A serine sits in the middle of this site, a small polar residue among leucine, tyrosine and phenylalanine side chains. It belongs to the target, a DUF4939 domain-containing protein from Austropuccinia psidii MF-1, possibly shown here as a single domain.

Target: MQQMTEIMANFQSGSSSDSSRPPALKTSSMKAPECLDGTQPFKARSFIQSCKLIFHNALENFSKDRKKVLYATSFLIGRAARWIEPYLSNLTNQDPSYLLNSWKLFESQLFTLF

Starting 65-residue minibinder: SPIPGETAAERERRREREIRRLHRRYRPQFQKALAKLGDSDEELEKLIRLFLRYFKQLRKIEDSD

Predicted structure:
């Protein structure tokens, strides 16, 4: 029978000699957003609000808009997933006006399209 | 592959279950990759590949052809 103690012991033992393992995102105490498929009216607003609450609760993990947008992208399915997929082919683009680098642009386009 | 005798409604419920199962399998992988994400091109490329693999499988379920 697996227990939470085993996970915590592994995390603790990895901190003393090699920094190759980054800290986990600090979202474990927050309810994750419901997946968004872009077919249900008004679901986009509650999805965005859930993401913002998570970002606010873990600001040190979400200092860059790119991380915010990619976090939200991990919950997209269906029509919403098909919308964002072409932008992933240029994920290394660092232009602040590129969709994946701007939370405001991501949010605005999500509300326009869904 | 289609199940013989399955109605359209049953097929849609099965697809929905498969989508939820697929996302449940990928979600921890996304969270780990996002936690590692800094300015490294290597880690960013790994995250891109993970998303593309997930979206490809998601399309297969949703298109069900």
């Amino acid at each position: 029978m697996q227990q939470m103690t085993e996970i915590m012991a592994n995390f603790q033992s990895g901190s003393s000699s090699d920094s190759s393992r980054p800290p986990a995102l600090k979202t474990s105490s927050m309810k994750a957003p419901e997946c968004l498929d872009g077919t249900q009216p008004f679901k986009a607003r509650s999805f965005i609000q859930s993401c913002k609450l998570i970002f606010h609760n873990a600001l040190e993990n979400f200092s860059k808009d790119r991380k915010k947008v990619l976090y939200a992208t991990s919950f997209l399915i269906g029509r919403a997933a098909r919308w964002i997929e072409p932008y992933l082919s240029n994920l290394t683009n660092q232009d602040p006006s590129y969709l994946l680098n701007s939370w405001k642009l991501f949010e605005s386009q999500l509300f326009t399209l869904f | 592959s289609p199940i013989p005798g399955e109605t359209a409604a049953e097929r849609e419920r099965r697809r929905e279950r498969e989508i939820r199962r697929l996302h449940r399998r990928y979600r921890p992988q996304f969270q780990k990759a996002l936690a590692k994400l800094g300015d490294s091109d290597e880690e960013l490329e790994k995250l891109i590949r993970l998303f593309l693999r997930y979206f490809k499988q998601l399309r297969k379920i949703e298109d069900s052809d």

That serine is the target's Ser74, and the binder lays two helices and their connecting loop around it. Every structure and binding outcome here is computed, not measured. Each mutant alters the template, the best binder so far; target residues are marked as such.

## Mutant 1

What happens on changing phenylalanine 30 to leucine and lysine 32 to alanine?

Prediction: binding is improved, and this becomes the template. In the first helix, Phe30 rests on target Ser74, which Leu30 only grazes; position 32 has no lasting contact. Arg27 gains a hydrogen bond to that serine's backbone as His23 loses one. Neither mutation can be credited alone.

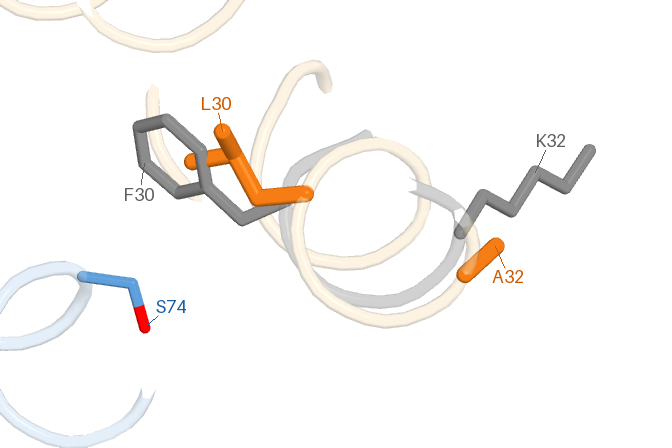
Phenylalanine 30 to leucine and lysine 32 to alanine near target Ser74, with old side chains gray, new ones orange and target residues blue. Each close-up shows one of several predicted models, with close polar atoms joined by dashes; a bond that most other predictions lack is treated as absent in the text.

## Mutant 2

What about arginine 27 to isoleucine with isoleucine 48 to valine?

Prediction: the pair is very damaging. Ile27 still contacts target Phe75, but its hydrocarbon side chain cannot supply arginine's hydrogen bond to target Ser74, a possible cause. In the second helix, Val48 keeps target Leu91 and adds target Leu88.

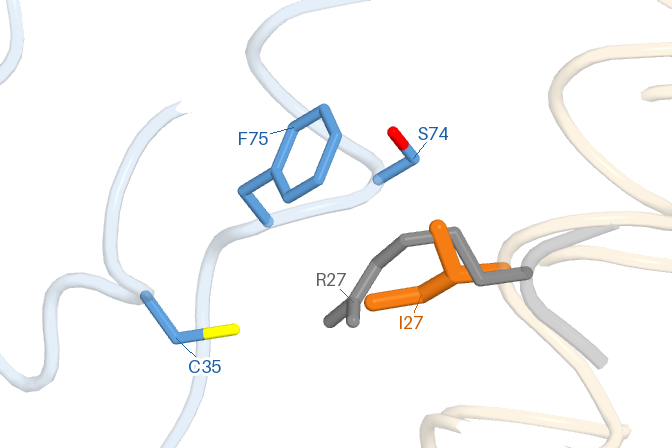
Arginine 27 to isoleucine, with target Cys35, Ser74 and Phe75.

## Mutant 3

How do leucine 34 to phenylalanine, isoleucine 48 to glutamate and aspartate 63 to serine fare?

Prediction: the mutant binds worse, in a shifted pose. Phe34 retains leucine's partners, target Lys67, Leu70 and Tyr71. Glu48 gains a salt bridge to target Arg66, while Ser63 gives up one to target Arg82 and Asp39 loses one to target Lys64.

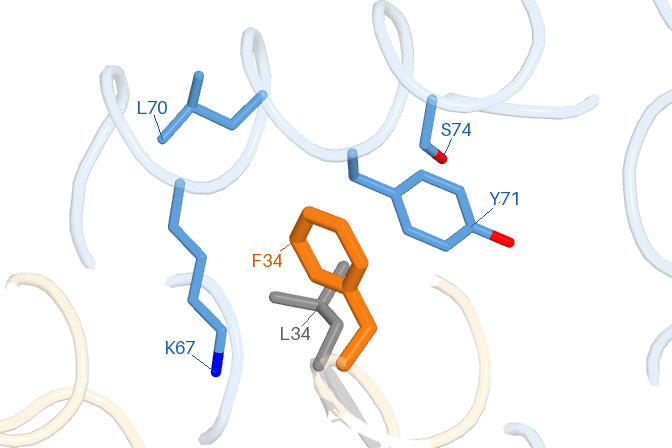
Leucine 34 to phenylalanine by target Lys67, Leu70 and Tyr71, with the old binder overlaid on the new pose.

## Mutant 4

What follows from histidine 23 to valine and tyrosine 54 to valine?

Prediction: binding is much less likely, with no reliable pose. His23 only brushes target Cys35 and Ile77, and Tyr54 target Ser74, Leu76 and Ile77. Such light contacts do not explain the loss, though valine's poor fit in helices might.

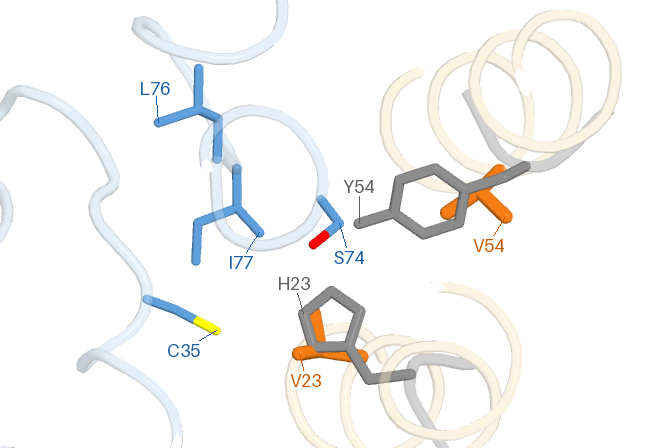
Histidine 23 to valine and tyrosine 54 to valine, with target Cys35, Ser74, Leu76 and Ile77.

## Mutant 5

And aspartate 41 to glutamate with isoleucine 48 to valine?

Prediction: binding is essentially unchanged, and the template stays. Neither acid at 41 engages the target, and the smaller Val48 still reaches target Leu91, suggesting some latitude there.

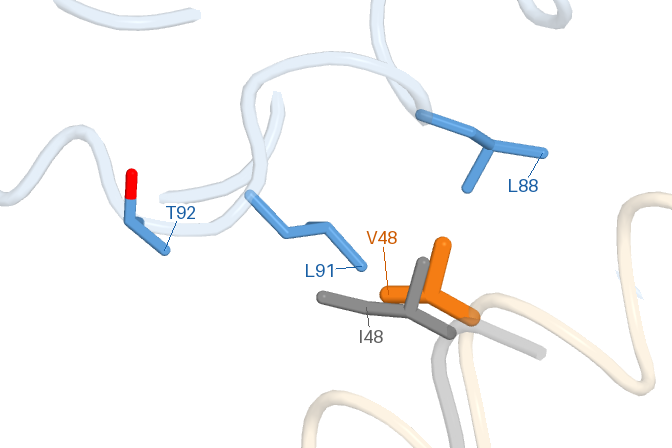
Isoleucine 48 to valine, with target Leu88, Leu91 and Thr92.

## Mutant 6

What comes of leucine 37 to arginine, leucine 52 to aspartate and leucine 58 to serine?

Prediction: binding is sharply reduced, and the pose moves. The loop's Arg37 reaches target Phe11, but Asp52 slackens contact with target Leu88 and Ser58 leaves target Ile77. Short polar side chains probably cover these greasy partners poorly.

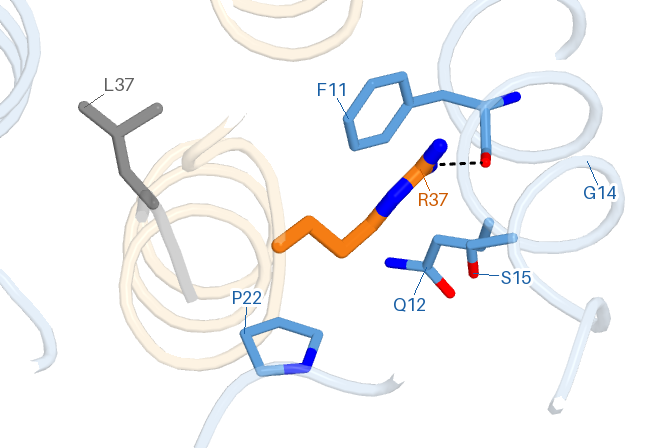
Leucine 37 to arginine near target Phe11, with the old binder overlaid on the new pose.

## Mutant 7

Suppose we combine arginine 21 to glutamate, arginine 27 to isoleucine and isoleucine 48 to valine?

Prediction: the result is far inferior by the score. Position 21 stays clear of the target, and Val48 keeps target Leu91. Ile27 again loses arginine's bond to target Ser74, although Tyr54 gains one. With Val48 tolerated in mutant 5, suspicion falls on Ile27 in this setting.

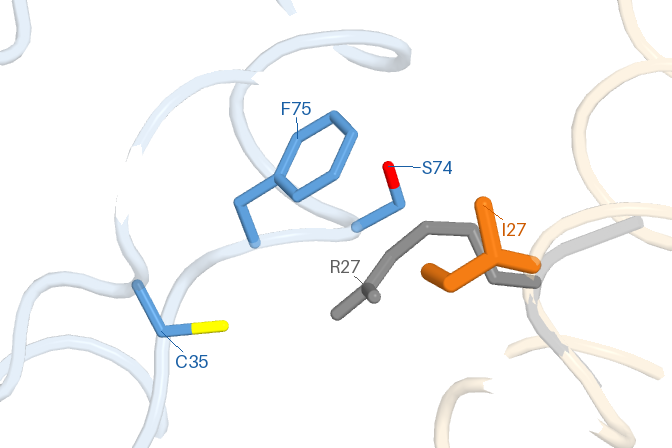
Arginine 27 to isoleucine, with target Cys35, Ser74 and Phe75.

## Mutant 8

How does isoleucine 48 to valine do alongside phenylalanine 51 to methionine?

Prediction: it binds worse. Val48 adds target Leu88, and Met51 keeps the ring's partners, target Leu70, Thr73, Ser74 and Leu88. A flexible chain may fill this space less well, and Arg27's hydrogen bond also disappears.

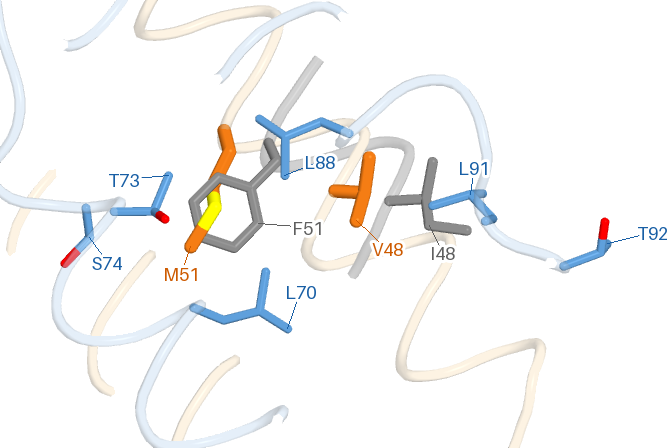
Phenylalanine 51 to methionine and isoleucine 48 to valine, with target Leu70, Thr73, Ser74, Leu88 and Leu91.

## Mutant 9

What is the effect of phenylalanine 55 to glutamine and glutamate 62 to aspartate?

Prediction: these are severely damaging, leaving the pose uncertain. Phe55 nestles among target Thr73, Ala81, Ile84, Glu85 and Leu88, a largely nonpolar patch that glutamine probably suits poorly. The shorter Asp62 may miss glutamate's hydrogen bond to the backbone of target Gly78.

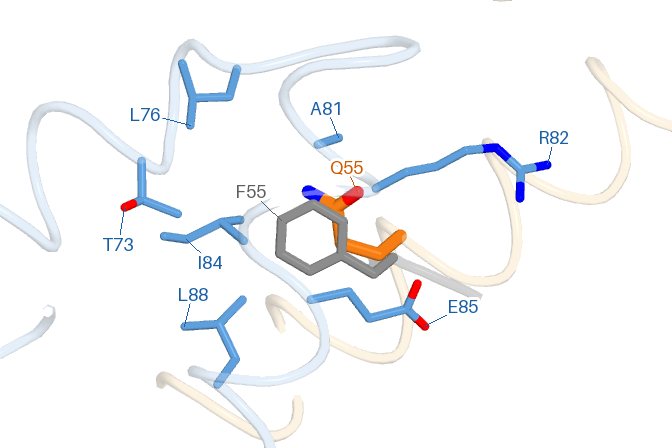
Phenylalanine 55 to glutamine, with target Thr73, Ala81, Ile84, Glu85 and Leu88.

## Mutant 10

What about glutamine 29 to glutamate and alanine 35 to proline?

Prediction: binding falls steeply, and no trustworthy pose emerges. Gln29 has no stable partner and Ala35 merely skims target Lys67. Proline, lacking a backbone amide hydrogen, may distort the first helix.

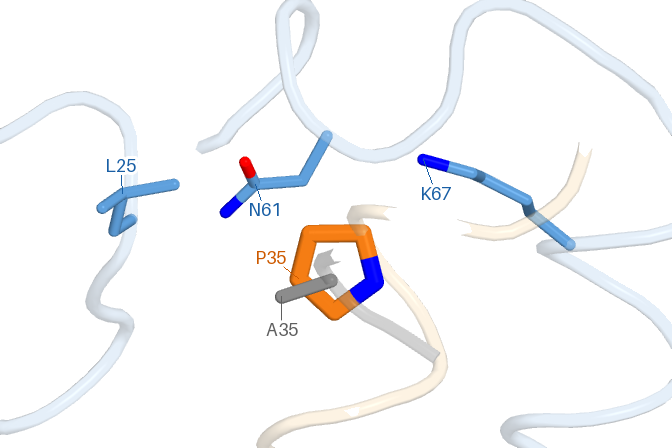
Alanine 35 to proline near target Lys67, with the mutant overlaid on the template's pose.

## Mutant 11

Where do aspartate 39 to isoleucine and leucine 44 to valine lead?

Prediction: the mutant binds far worse and cannot be placed reliably. Isoleucine cannot reproduce the loop's salt bridge from Asp39 to target Lys64. Valine may also fall short of Leu44's partners, target Leu91 and Thr92.

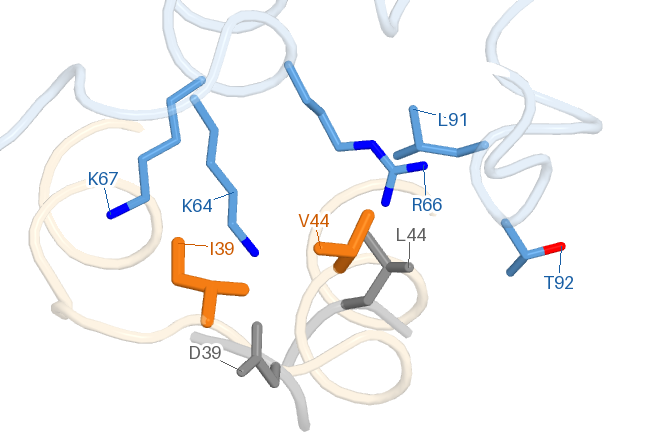
Leucine 44 to valine and aspartate 39 to isoleucine near target Lys64, Leu91 and Thr92, overlaid on the template's pose.

## Mutant 12

How do isoleucine 19 to tyrosine and phenylalanine 55 to tyrosine compare with the template?

Prediction: binding is reduced. Tyr19 gains contact with target Ile77, and Tyr55 replaces packing against target Thr73 with a backbone hydrogen bond. Burying a hydroxyl may cost more than that bond repays.

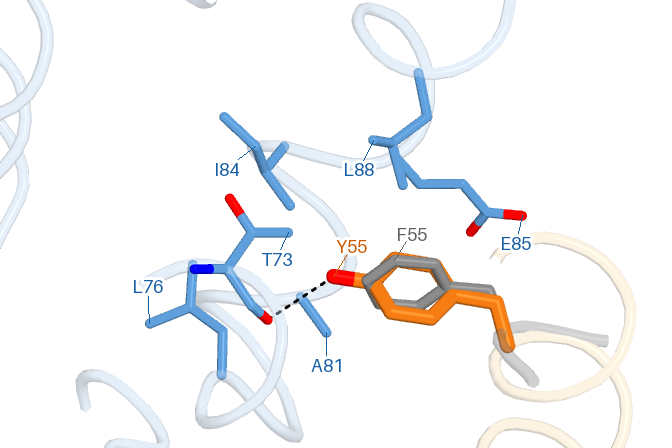
Phenylalanine 55 to tyrosine, with target Thr73, Ala81, Ile84, Glu85 and Leu88.

## Mutant 13

What results from leucine 34 to tyrosine and aspartate 39 to glycine?

Prediction: binding is far less likely, and the pose is doubtful. Tyrosine may crowd leucine's place against target Lys67, Leu70 and Tyr71, while glycine has no charge to offer target Lys64.

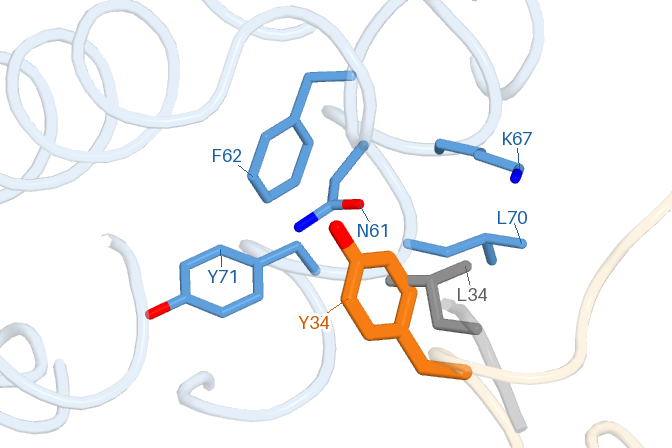
Leucine 34 to tyrosine, with target Lys67, Leu70 and Tyr71.

## Mutant 14

What happens with arginine 15 to lysine, histidine 23 to methionine and arginine 49 to lysine?

Prediction: the set is advantageous and becomes the template. Met23 settles against target Cys35, which histidine only brushed, and Glu62 regains a salt bridge to target Arg82. Positions 15 and 49 have no lasting contacts, so the long, nonpolar methionine is a plausible but unproven cause.

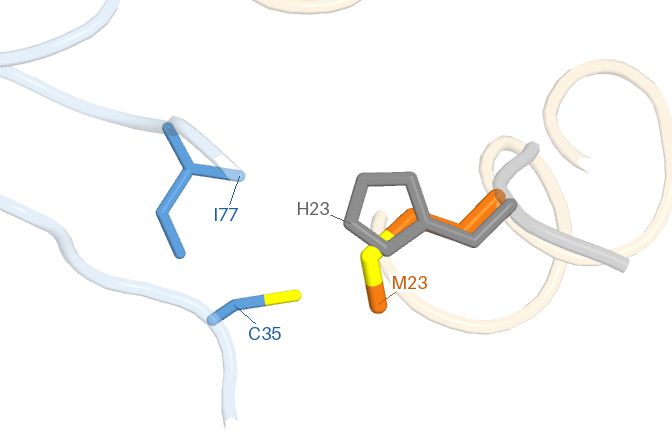
Histidine 23 to methionine, with target Cys35 and Ile77.

## Mutant 15

How do arginine 27 to isoleucine and glutamate 45 to glutamine fare?

Prediction: the mutant binds better and is carried forward. Ile27 keeps target Phe75 and adds target Phe11, while Gln45 just grazes target Leu91. Unlike in mutants 2 and 7, Arg27 has no hydrogen bond to lose, Met23 is nearby and Ile48 is retained. Context may explain the reversal.

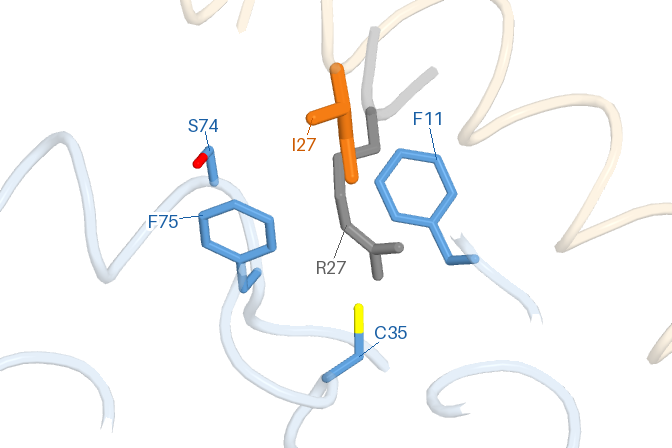
Arginine 27 to isoleucine, with target Phe11, Cys35, Ser74 and Phe75.

## Mutant 16

And leucine 34 to arginine with glutamate 62 to methionine?

Prediction: binding is greatly reduced, with no dependable pose. Arginine puts positive charge where leucine lies against target Lys67, Leu70 and Tyr71. Methionine cannot form glutamate's salt bridge to target Arg82. Either could be responsible.

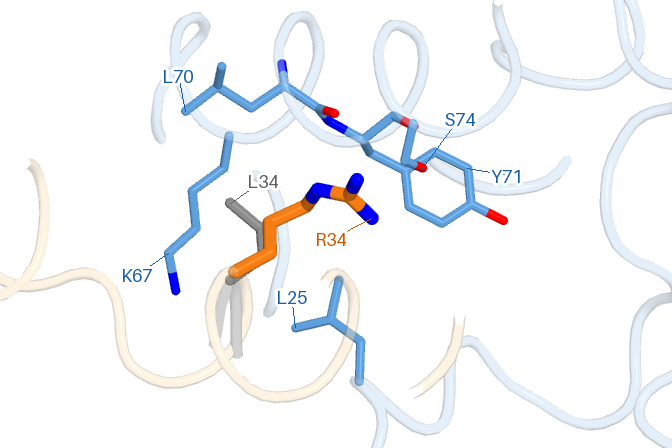
Leucine 34 to arginine by target Lys67, Leu70 and Tyr71, overlaid on the template's pose.

## Mutant 17

What follows from alanine 32 to aspartate and leucine 37 to glutamate?

Prediction: the mutant is inferior by the score. Position 32 remains without a partner. Glu37 loses leucine's backbone hydrogen bond to target Lys67 and forms no salt bridge, despite brushing that lysine and target Arg66.

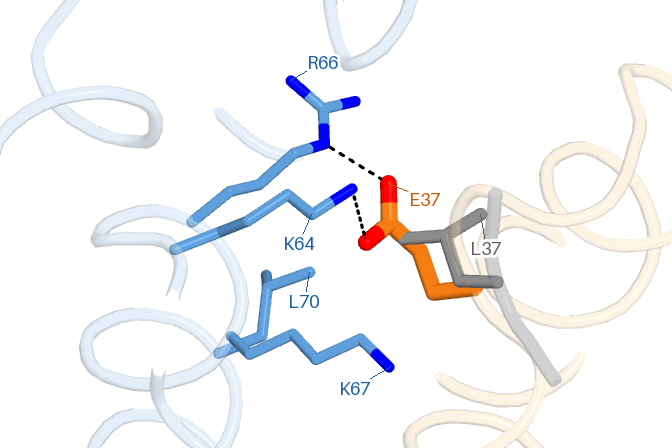
Leucine 37 to glutamate, with target Lys64, Arg66, Lys67 and Leu70.

## Mutant 18

What comes of isoleucine 19 to valine, leucine 34 to phenylalanine and phenylalanine 55 to leucine?

Prediction: it binds much worse, without a credible pose. Ile19 has no steady partner. Phe34 may be too bulky beside target Tyr71, and Leu55 too small for the patch around target Ile84.

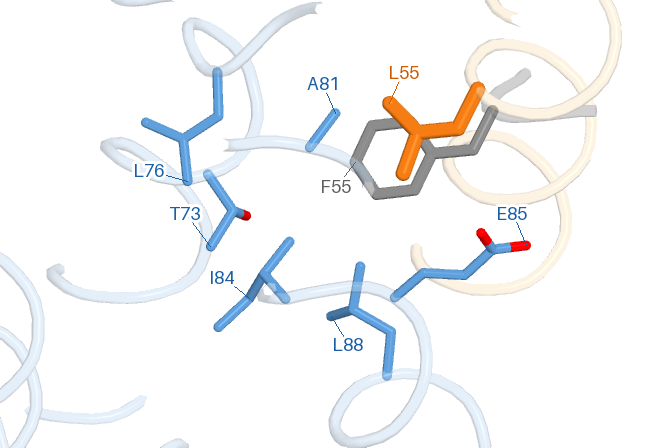
Phenylalanine 55 to leucine, with target Thr73, Ala81, Ile84, Glu85 and Leu88.

## What the target wants

The best design is mutant 15, which includes the mutations of mutants 1 and 14 and is predicted to bind far better than the start.

Final binder: SPIPGETAAERERRKEREIRRLMRRYIPQLQAALAKLGDSDEELQKLIKLFLRYFKQLRKIEDSD

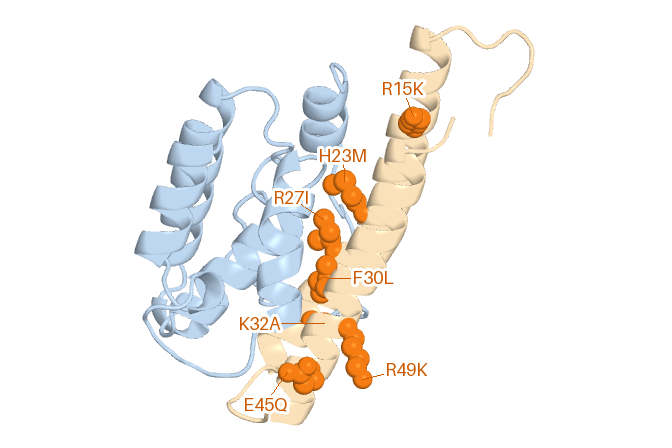
The final complex, with the target pale blue, the binder pale orange and side chains that differ from the start as orange spheres.

The predictions favor a nonpolar core: Phe51 and Phe55 between target Thr73 and Leu88, and Leu34 against target Leu70 and Tyr71. Leu44, Ile48, Leu52 and Leu58 extend it over target Leu91, Leu88 and Ile77. Met23 with Ile27 covers target Phe11, Cys35 and Phe75, though Ile27 is favored only in the later setting.

Around this core, they favor Asp39 facing target Lys64, Glu62 and Asp63 facing target Arg82, and Arg59 facing target Glu85. Gln31 hydrogen-bonds to target Ser74, and the backbone at 34 and 37 to target Lys67.

Since mutations always come in groups, the warnings are inferences. The predictions disfavor replacing either core phenylalanine, enlarging or charging position 34, removing those acids, making the contacting leucines polar, and putting proline in the first helix.